Researcher: The target is a BLUF domain-containing protein from Oceanospirillum.

Target sequence: MMYLHQIIYVCTQSRPLDDDDLVELLADAMGRNAERQITGMLLYYQGAFLQVLEGEVHELHHLMHAIENDNRVRDIVKLSEKAVTHRDFPDWSMGFQVIRDGDDESSAFFRIFDQQGLLRLQDKASLAHHLLSRFIENARSDEAQ

Starting minibinder: SPSRLMNFINSALKPVRTPEDKERLRRHSEEYIEELKEEGVDPEDVEELEEVLRRKLEELERR

Predicted starting complex, target first:
């Protein structure tokens, strides 16, 4: 049984979020998602979030309503919603990557979705794959300068 | 330097208040959609994104 859906959205932090704020946001999402069998990936870069969510359609819609009322984010724009037959992130209640300007990649409090994770995505032609890979690539290009 | 993705995201997340804002969102959306097509992204995904953006731009025009 499963009416699996995948939702992709972007949004803006409603205020500057520091590392402690991001840890708290991630912890809330991981706990909430695990209880509802939602999987996905959340990227944060310079105040913007990009999130891919996967799960049963009614649980996803309930979650989207909760996100729309979360005061840490605003200006939510859904980019895609579609039925899927497989999860892209089956082992991740929420993968998370913070990309920061700085001397090293010391996002010490966050899990990093790396290129090996992208290689596990089965649908290389999907919008999700393109968005995730481009977002990461763009952030790394900015840091190199 | 910003990519077509970041131009699109920044335009989509910015409040649209003026005709110039609407045209910027339209232009950046079109540029990103073109990139998706050039790189062979699934046509159904591209069509869904186009529909989402069309509806958003139409809502802004009613104001």
């Amino acid at each position: 049984m499963m009416y699996l859906h995948q939702i992709i959205y972007v949004c803006t932090q409603s205020r500057p979020l520091d590392d402690d704020d991001l840890v708290e946001l991630l912890a809330d999402a991981m706990g909430r998602n695990a209880e509802r069998q939602i999987t996905g990936m959340l990227l944060y870069y310079q105040g913007a979030f990009l999130q891919v969510l996967e799960g049963e359609v009614h649980e996803l819609h309930h979650l989207m309503h909760a996100i729309e009322n979360d005061n840490r984010v605003r200006d939510i724009v859904k980019l895609s919603e579609k039925a899927v037959t497989h999860r892209d992130f089956p082992d991740w209640s929420m993968g998370f990557q913070v990309i920061r300007d700085g001397d090293d990649e010391s996002s010490a409090f966050f899990r990093i979705f790396d290129q090996q994770g992208l290689l596990r995505l089965q649908d290389k032609a999907s919008l999700a794959h393109h968005l995730l890979s481009r977002f990461i690539e763009n952030a790394r290009s900015d840091e190199a300068q | 330097s910003p990519s077509r993705l970041m131009n699109f995201i920044n335009s989509a997340l910015k409040p649209v208040r003026t005709p110039e804002d609407k045209e910027r969102l339209r232009r950046h959306s079109e540029e990103y959609i073109e990139e998706l097509k050039e790189e062979g992204v699934d046509p159904e995904d591209v069509e869904e994104l186009e529909e989402v953006l069309r509806r958003k731009l139409e809502e802004l025009e009613r104001r």

Modeller: All structures and effects here are a model's predictions, plausible but not verified by measurement.

Researcher: The first mutant takes binder Ala12 to Lys. This alanine, in helix 1, grazes target Val77. What happens?

Modeller: Predicted affinity decreases sharply, and no reliable binding arrangement emerges. A charge probably fits poorly beside that nonpolar valine.

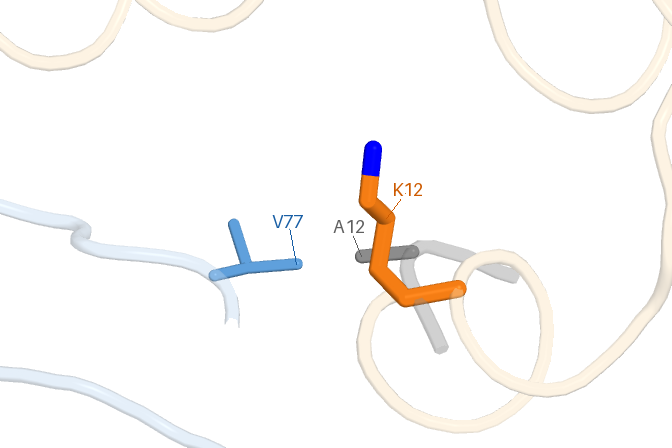
Binder Ala12 to Lys near target Val77, with the old side chain gray, the new one orange and target residues blue. Here and below, any dashes link polar atoms that lie close in one sampled model; the description keeps to bonds found in a majority of the models.

Researcher: What about Val41 to Thr? This binder loop residue rests against target His130.

Modeller: It is expected to hurt, and the binder's placement becomes uncertain. Threonine is similar in shape, so replacing a methyl with a polar hydroxyl is the likely problem.

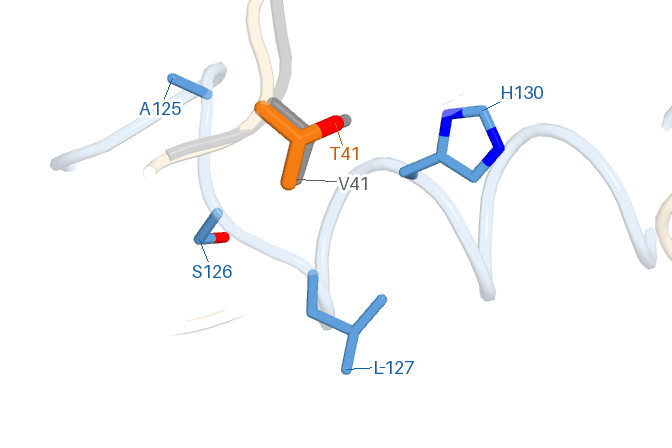
Binder Val41 to Thr near target Ala125, Ser126, Leu127 and His130.

Researcher: And Asp45 to Glu, in binder helix 3? The aspartate forms a salt bridge with target Lys82, touches target Leu127 and hydrogen-bonds to its backbone.

Modeller: Predicted affinity increases, making this the parent sequence. Glutamate keeps those interactions and also packs against Lys82, probably thanks to its extra methylene. Binder Leu13 gains contact with target Thr12, although binder Glu48 loses its hold on target Ser80 and the Glu81 backbone.

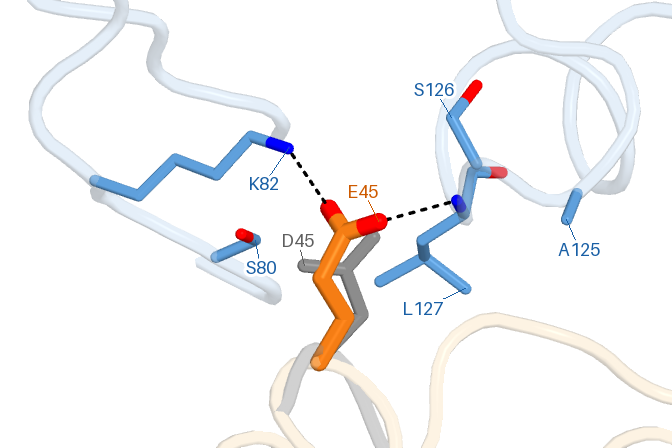
Binder Asp45 to Glu near target Ser80, Lys82 and Leu127.

Researcher: How does Met6 to Leu fare? In binder helix 1, the methionine lies against target Phe135 and Asn138.

Modeller: It is predicted to destabilize the complex. Leucine retains Asn138 but loses Phe135, and binder Leu13 leaves target Thr12. Methionine's longer, flexible chain may reach the ring more easily.

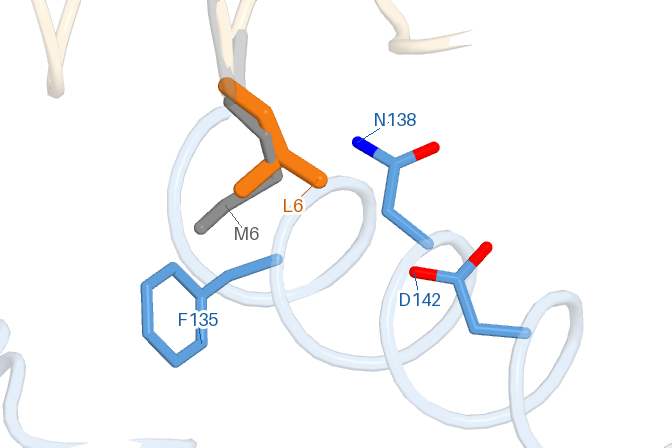
Binder Met6 to Leu near target Phe135 and Asn138.

Researcher: What of binder Glu45 to Phe, replacing the acid that engages target Lys82 and Leu127?

Modeller: That is predicted to be very damaging, with no dependable placement. Phenylalanine can form neither the salt bridge nor the hydrogen bond that both acids make, which likely explains it.

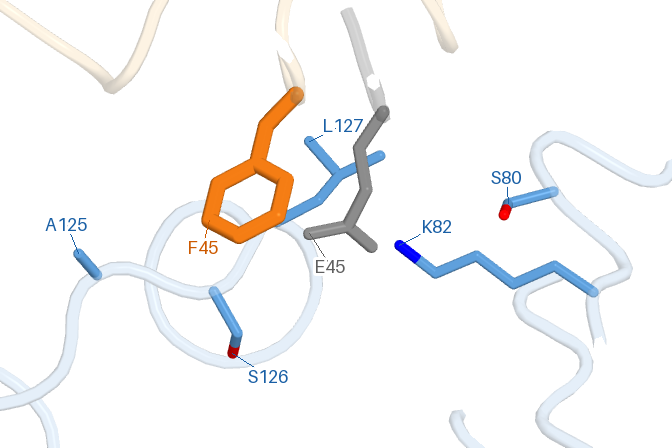
Binder Glu45 to Phe near target Lys82 and Leu127.

Researcher: Suppose we take binder Ala12 to Leu, at that light contact with target Val77?

Modeller: Predicted affinity increases greatly, and the mutation joins Glu45 in the parent sequence. Leucine brushes target Val10, Val77 and Leu79, and binder Leu5 gains target Leu131. Meanwhile, binder Ser3 loses its hydrogen bond to target Asn138, and binder Phe8 leaves target Leu79. This hydrophobic patch plausibly suits leucine better than alanine or lysine, but such light contacts don't fully explain so large a gain.

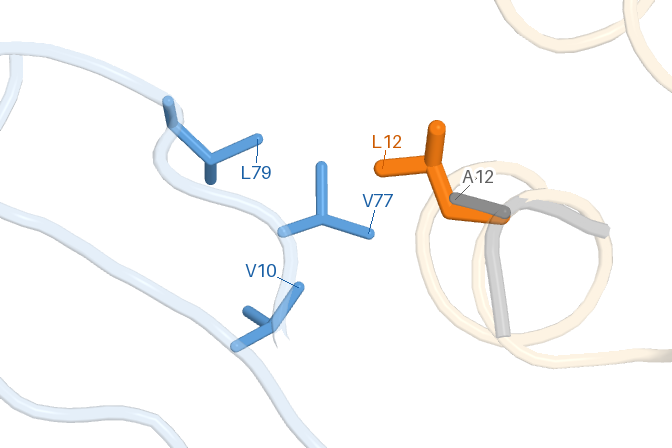
Binder Ala12 to Leu near target Val10, Val77 and Leu79.

Researcher: And Ser3 to Asn, in the binder's opening loop? The serine now only skims target Asn138.

Modeller: It is predicted to be tolerated, with essentially no change, so the parent sequence stays. Asparagine's contact is just as faint.

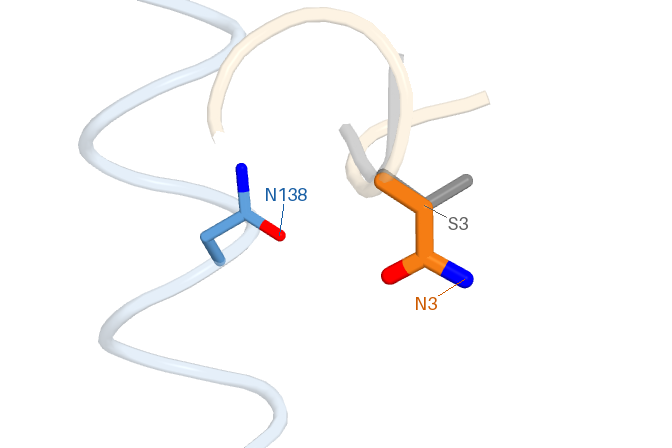
Binder Ser3 to Asn near target Asn138.

Researcher: Next door is binder Pro2 to Trp. The proline sits against target Arg134, Glu137 and Asn138.

Modeller: This is expected to hurt. Tryptophan contacts target Tyr45, Arg134, Phe135 and Asn138, but binder Met6 trades Phe135 and Asn138 for Tyr45, and binder Ile9 also loses Phe135. The bulky ring seems to displace useful helix 1 packing.

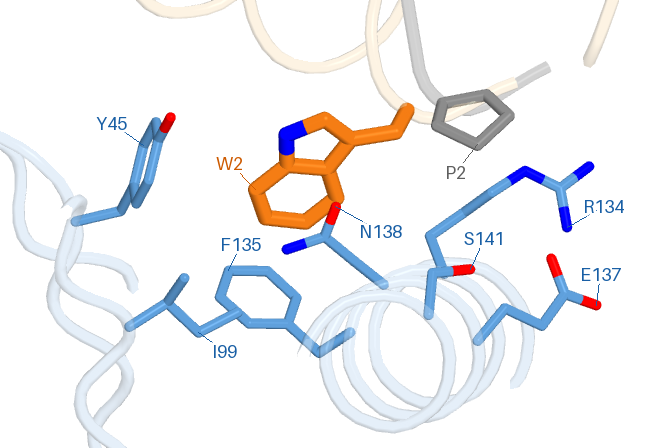
Binder Pro2 to Trp near target Tyr45, Arg134, Phe135, Glu137 and Asn138.

Researcher: What about Glu48 to Tyr, in binder helix 3? The glutamate hardly reaches target Glu81.

Modeller: Predicted affinity decreases. Tyrosine lies along the target strand from Lys78 to Glu81, and binder Leu12 settles against target Val77, yet binder Leu13 loses target Thr12. The ring may shift the binder, but the contacts don't clearly explain the decline.

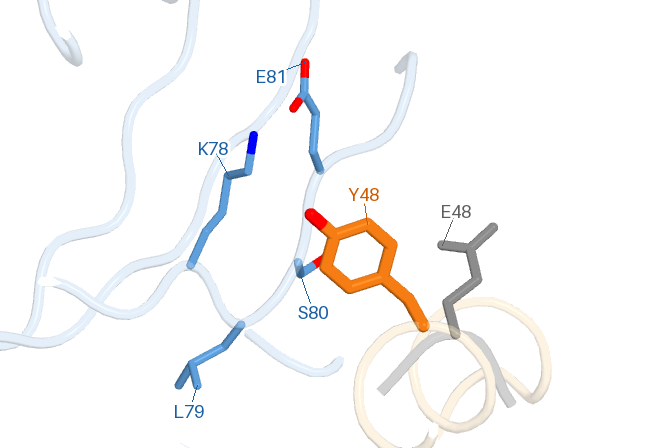
Binder Glu48 to Tyr near target Lys78, Leu79, Ser80 and Glu81.

Researcher: And binder Glu48 to Ala, at the same marginal contact with target Glu81?

Modeller: Predicted affinity is about unchanged, and the parent sequence keeps glutamate. Alanine makes no lasting target contact, suggesting that the acid now contributes little.

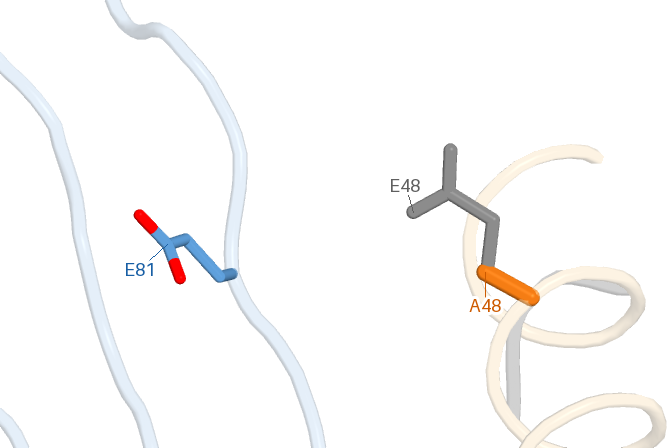
Binder Glu48 to Ala near target Glu81.

Researcher: One mutant combines Pro2 to Trp, Ser3 to Asn and Lys14 to Ser, all in binder loops. Pro2 meets target Arg134, Glu137 and Asn138, Ser3 skims Asn138, and Lys14 has no stable partner.

Modeller: The combination is predicted to destabilize the complex. Trp2 packs as before and adds a hydrogen bond to Asn138, while Asn3 and Ser14 make no lasting contact. Binder Met6 and Ile9 again lose target Phe135. Tryptophan is the likely cause, since it does the same alone.

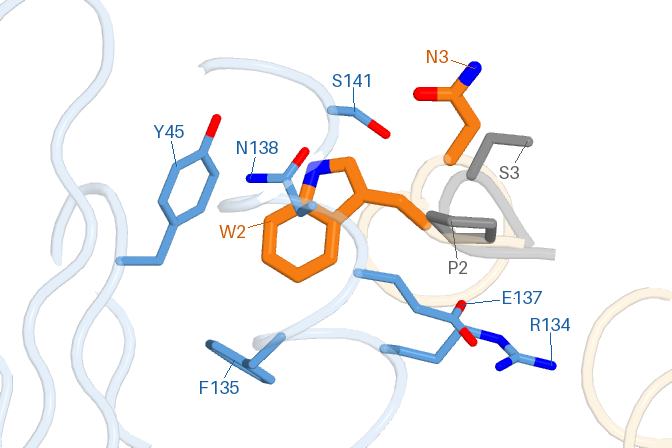
Binder Pro2 to Trp and Ser3 to Asn near target Tyr45, Arg134, Phe135 and Asn138.

Researcher: What happens with Asp42 to Ser? This binder loop residue makes a backbone-to-backbone hydrogen bond with target Ala125.

Modeller: It is predicted to be neutral and isn't carried forward. The bond survives, presumably because it needs neither side chain.

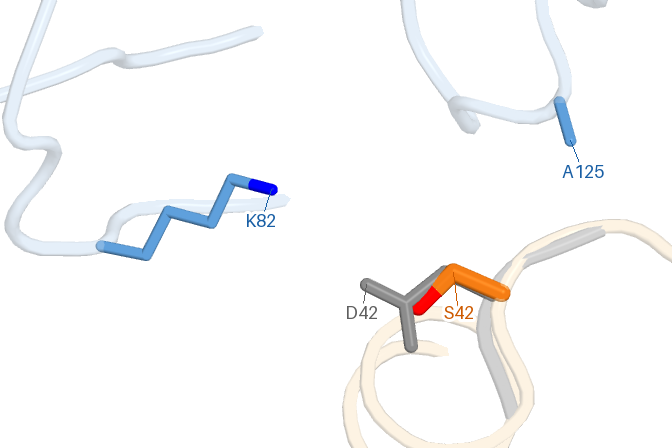
Binder Asp42 to Ser near target Lys82 and Ala125.

Researcher: And Leu49 to Tyr, in binder helix 3? The leucine nestles against target Leu79 and Leu127.

Modeller: It is expected to hurt badly, leaving the binding arrangement unresolved. Tyrosine may be too bulky or too polar for the space between those leucines.

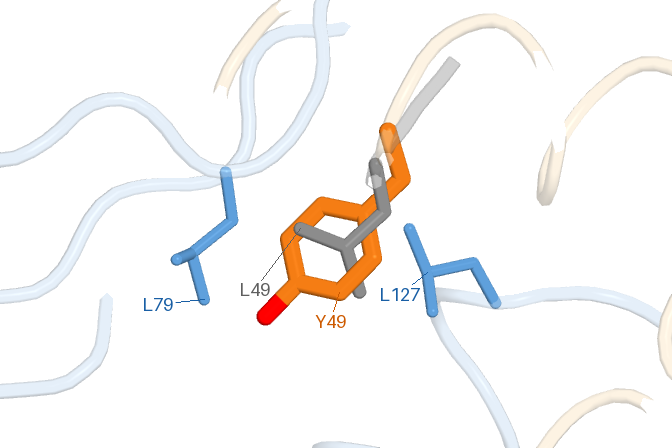
Binder Leu49 to Tyr near target Leu79 and Leu127.

Researcher: Consider binder Leu5 to Val, Leu13 to Pro and Leu49 to Lys together. In helix 1, Leu5 contacts target Leu131, Arg134 and Phe135, and Leu13 contacts target Val10, Cys11, Thr12 and Asp75. Leu49 meets target Leu79 and Leu127.

Modeller: Predicted affinity decreases steeply, with no trustworthy placement. Proline could distort the helix, and lysine brings charge to a hydrophobic site, but neither can be singled out.

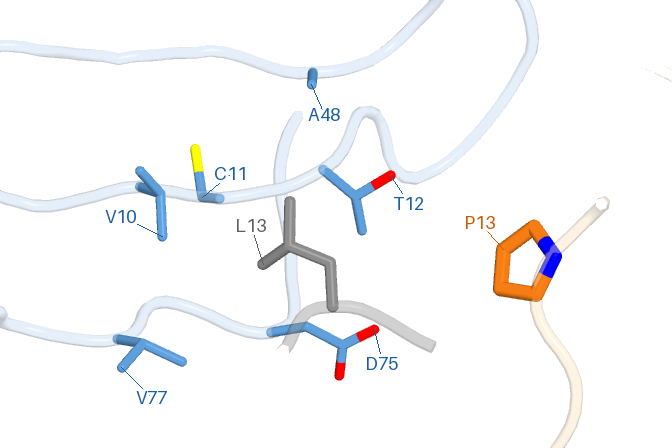
Binder Leu13 to Pro, laid onto the parent sequence's pose, near target Val10, Cys11, Thr12 and Asp75.

Researcher: What about binder Leu5 to Glu, Leu13 to Lys and Val52 to Glu? The leucines have those same contacts, while Val52, in helix 3, brushes target Lys78 and Leu79.

Modeller: Together they are predicted to be severely damaging. Glu5 keeps only target Leu131, Lys13 shifts to target Val77, and Glu52 has no steady partner. Binder Met6 and Ile9 lose target Phe135. Adding charges to a largely nonpolar face probably disrupts packing, though each mutation's share is unknown.

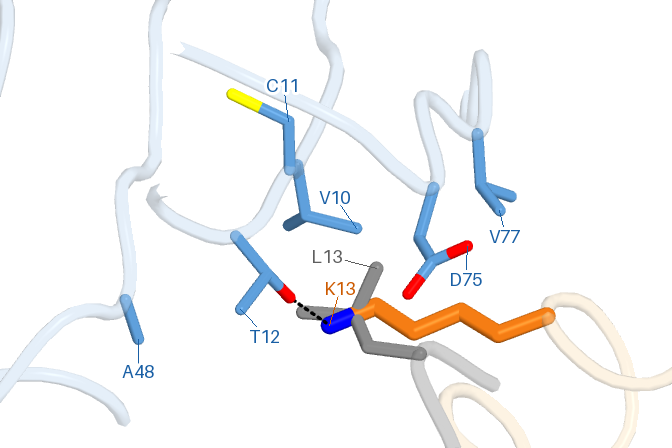
Binder Leu13 to Lys near target Val10, Cys11, Thr12, Asp75 and Val77.

Researcher: And binder Leu5 to Arg, Glu35 to Tyr and Leu49 to His? The leucines sit as before. Glu35, in helix 2, touches and hydrogen-bonds to target His130 and forms a salt bridge with target Arg134.

Modeller: This mutant is predicted to destabilize the complex greatly, and its position is uncertain. Losing the salt bridge, placing arginine near Arg134 and making position 49 polar could all contribute.

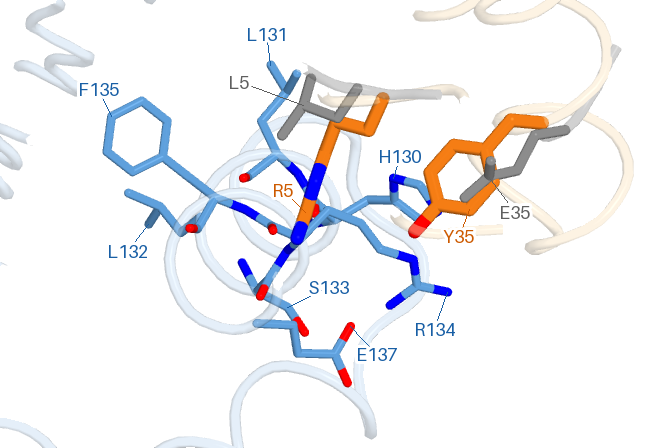
Binder Leu5 to Arg and Glu35 to Tyr, laid onto the parent sequence's pose, near target His130, Leu131, Arg134 and Phe135.

Researcher: What of binder Ser3 to Asn, Leu5 to Ala and Lys56 to Arg? Ser3 skims target Asn138, Leu5 contacts target Leu131, Arg134 and Phe135, and Lys56, in helix 3, grazes target Val77.

Modeller: The set is predicted to be advantageous and becomes the parent sequence. Asn3 packs against Arg134 and hydrogen-bonds to its backbone, Ala5 keeps only Arg134, and Arg56 still grazes Val77. Binder Phe8 regains target Leu79 and binder Val41 gains target Ser126, while binder Ile9 loses Phe135. Asn3 alone is neutral, so perhaps the smaller alanine lets it approach, but no mutant isolates the cause.

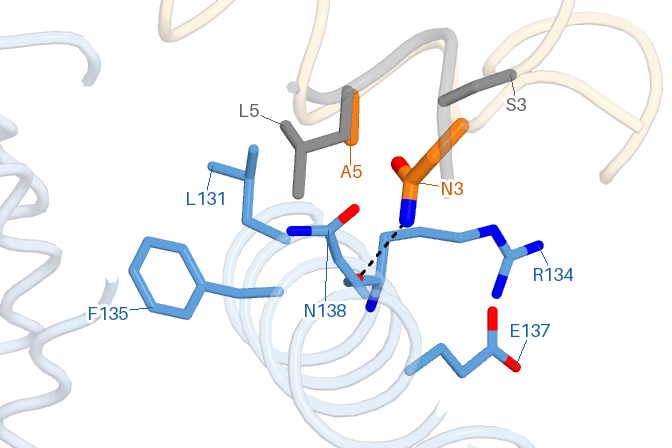
Binder Leu5 to Ala and Ser3 to Asn near target Leu131, Arg134, Phe135 and Asn138.

Researcher: Which design is best overall?

Modeller: That last mutant, with Ser3 to Asn, Leu5 to Ala, Ala12 to Leu, Asp45 to Glu and Lys56 to Arg. Its predicted affinity is far above the start's, and its interface is modelled with confidence.

Final sequence: SPNRAMNFINSLLKPVRTPEDKERLRRHSEEYIEELKEEGVDPEEVEELEEVLRRRLEELERR

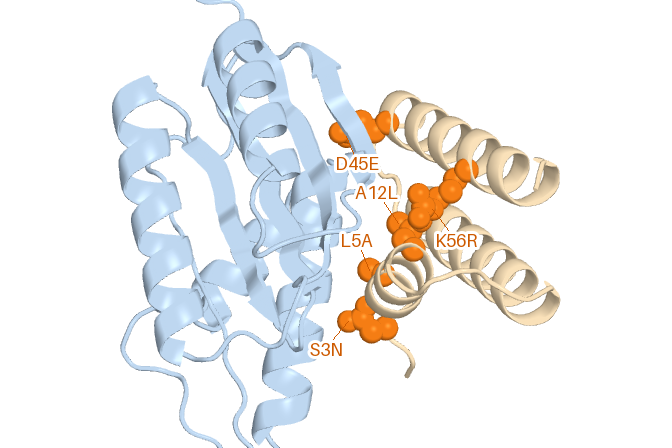
The final complex, with the target pale blue, the binder pale orange and side chains that differ from the start as orange spheres.

Researcher: So what does this target want from a binder?

Modeller: The predictions favor nonpolar side chains over the target's Val10, Val77 and Leu79 patch, supplied by binder Phe8, Ile9, Leu12 and Leu13. Binder Leu49 spans target Leu79 and Leu127, Leu36 and Val41 cover target Leu127 and His130, and Met6 reaches target Phe135.

Among polar contacts, they favor glutamate at binder position 45, for target Lys82 and the Leu127 backbone. Binder Tyr32, Glu35 and Glu39 hydrogen-bond to target His130, with both acids also pairing with target Arg134, though none is tested alone. Binder Asn3 with Ala5 suits Arg134 in the final combination, while position 42 accepts serine and position 48 alanine.

They disfavor charge on the hydrophobic face, threonine at binder position 41, leucine at 6, and large aromatic rings at 2, 45, 48 and 49, even where a ring adds contacts.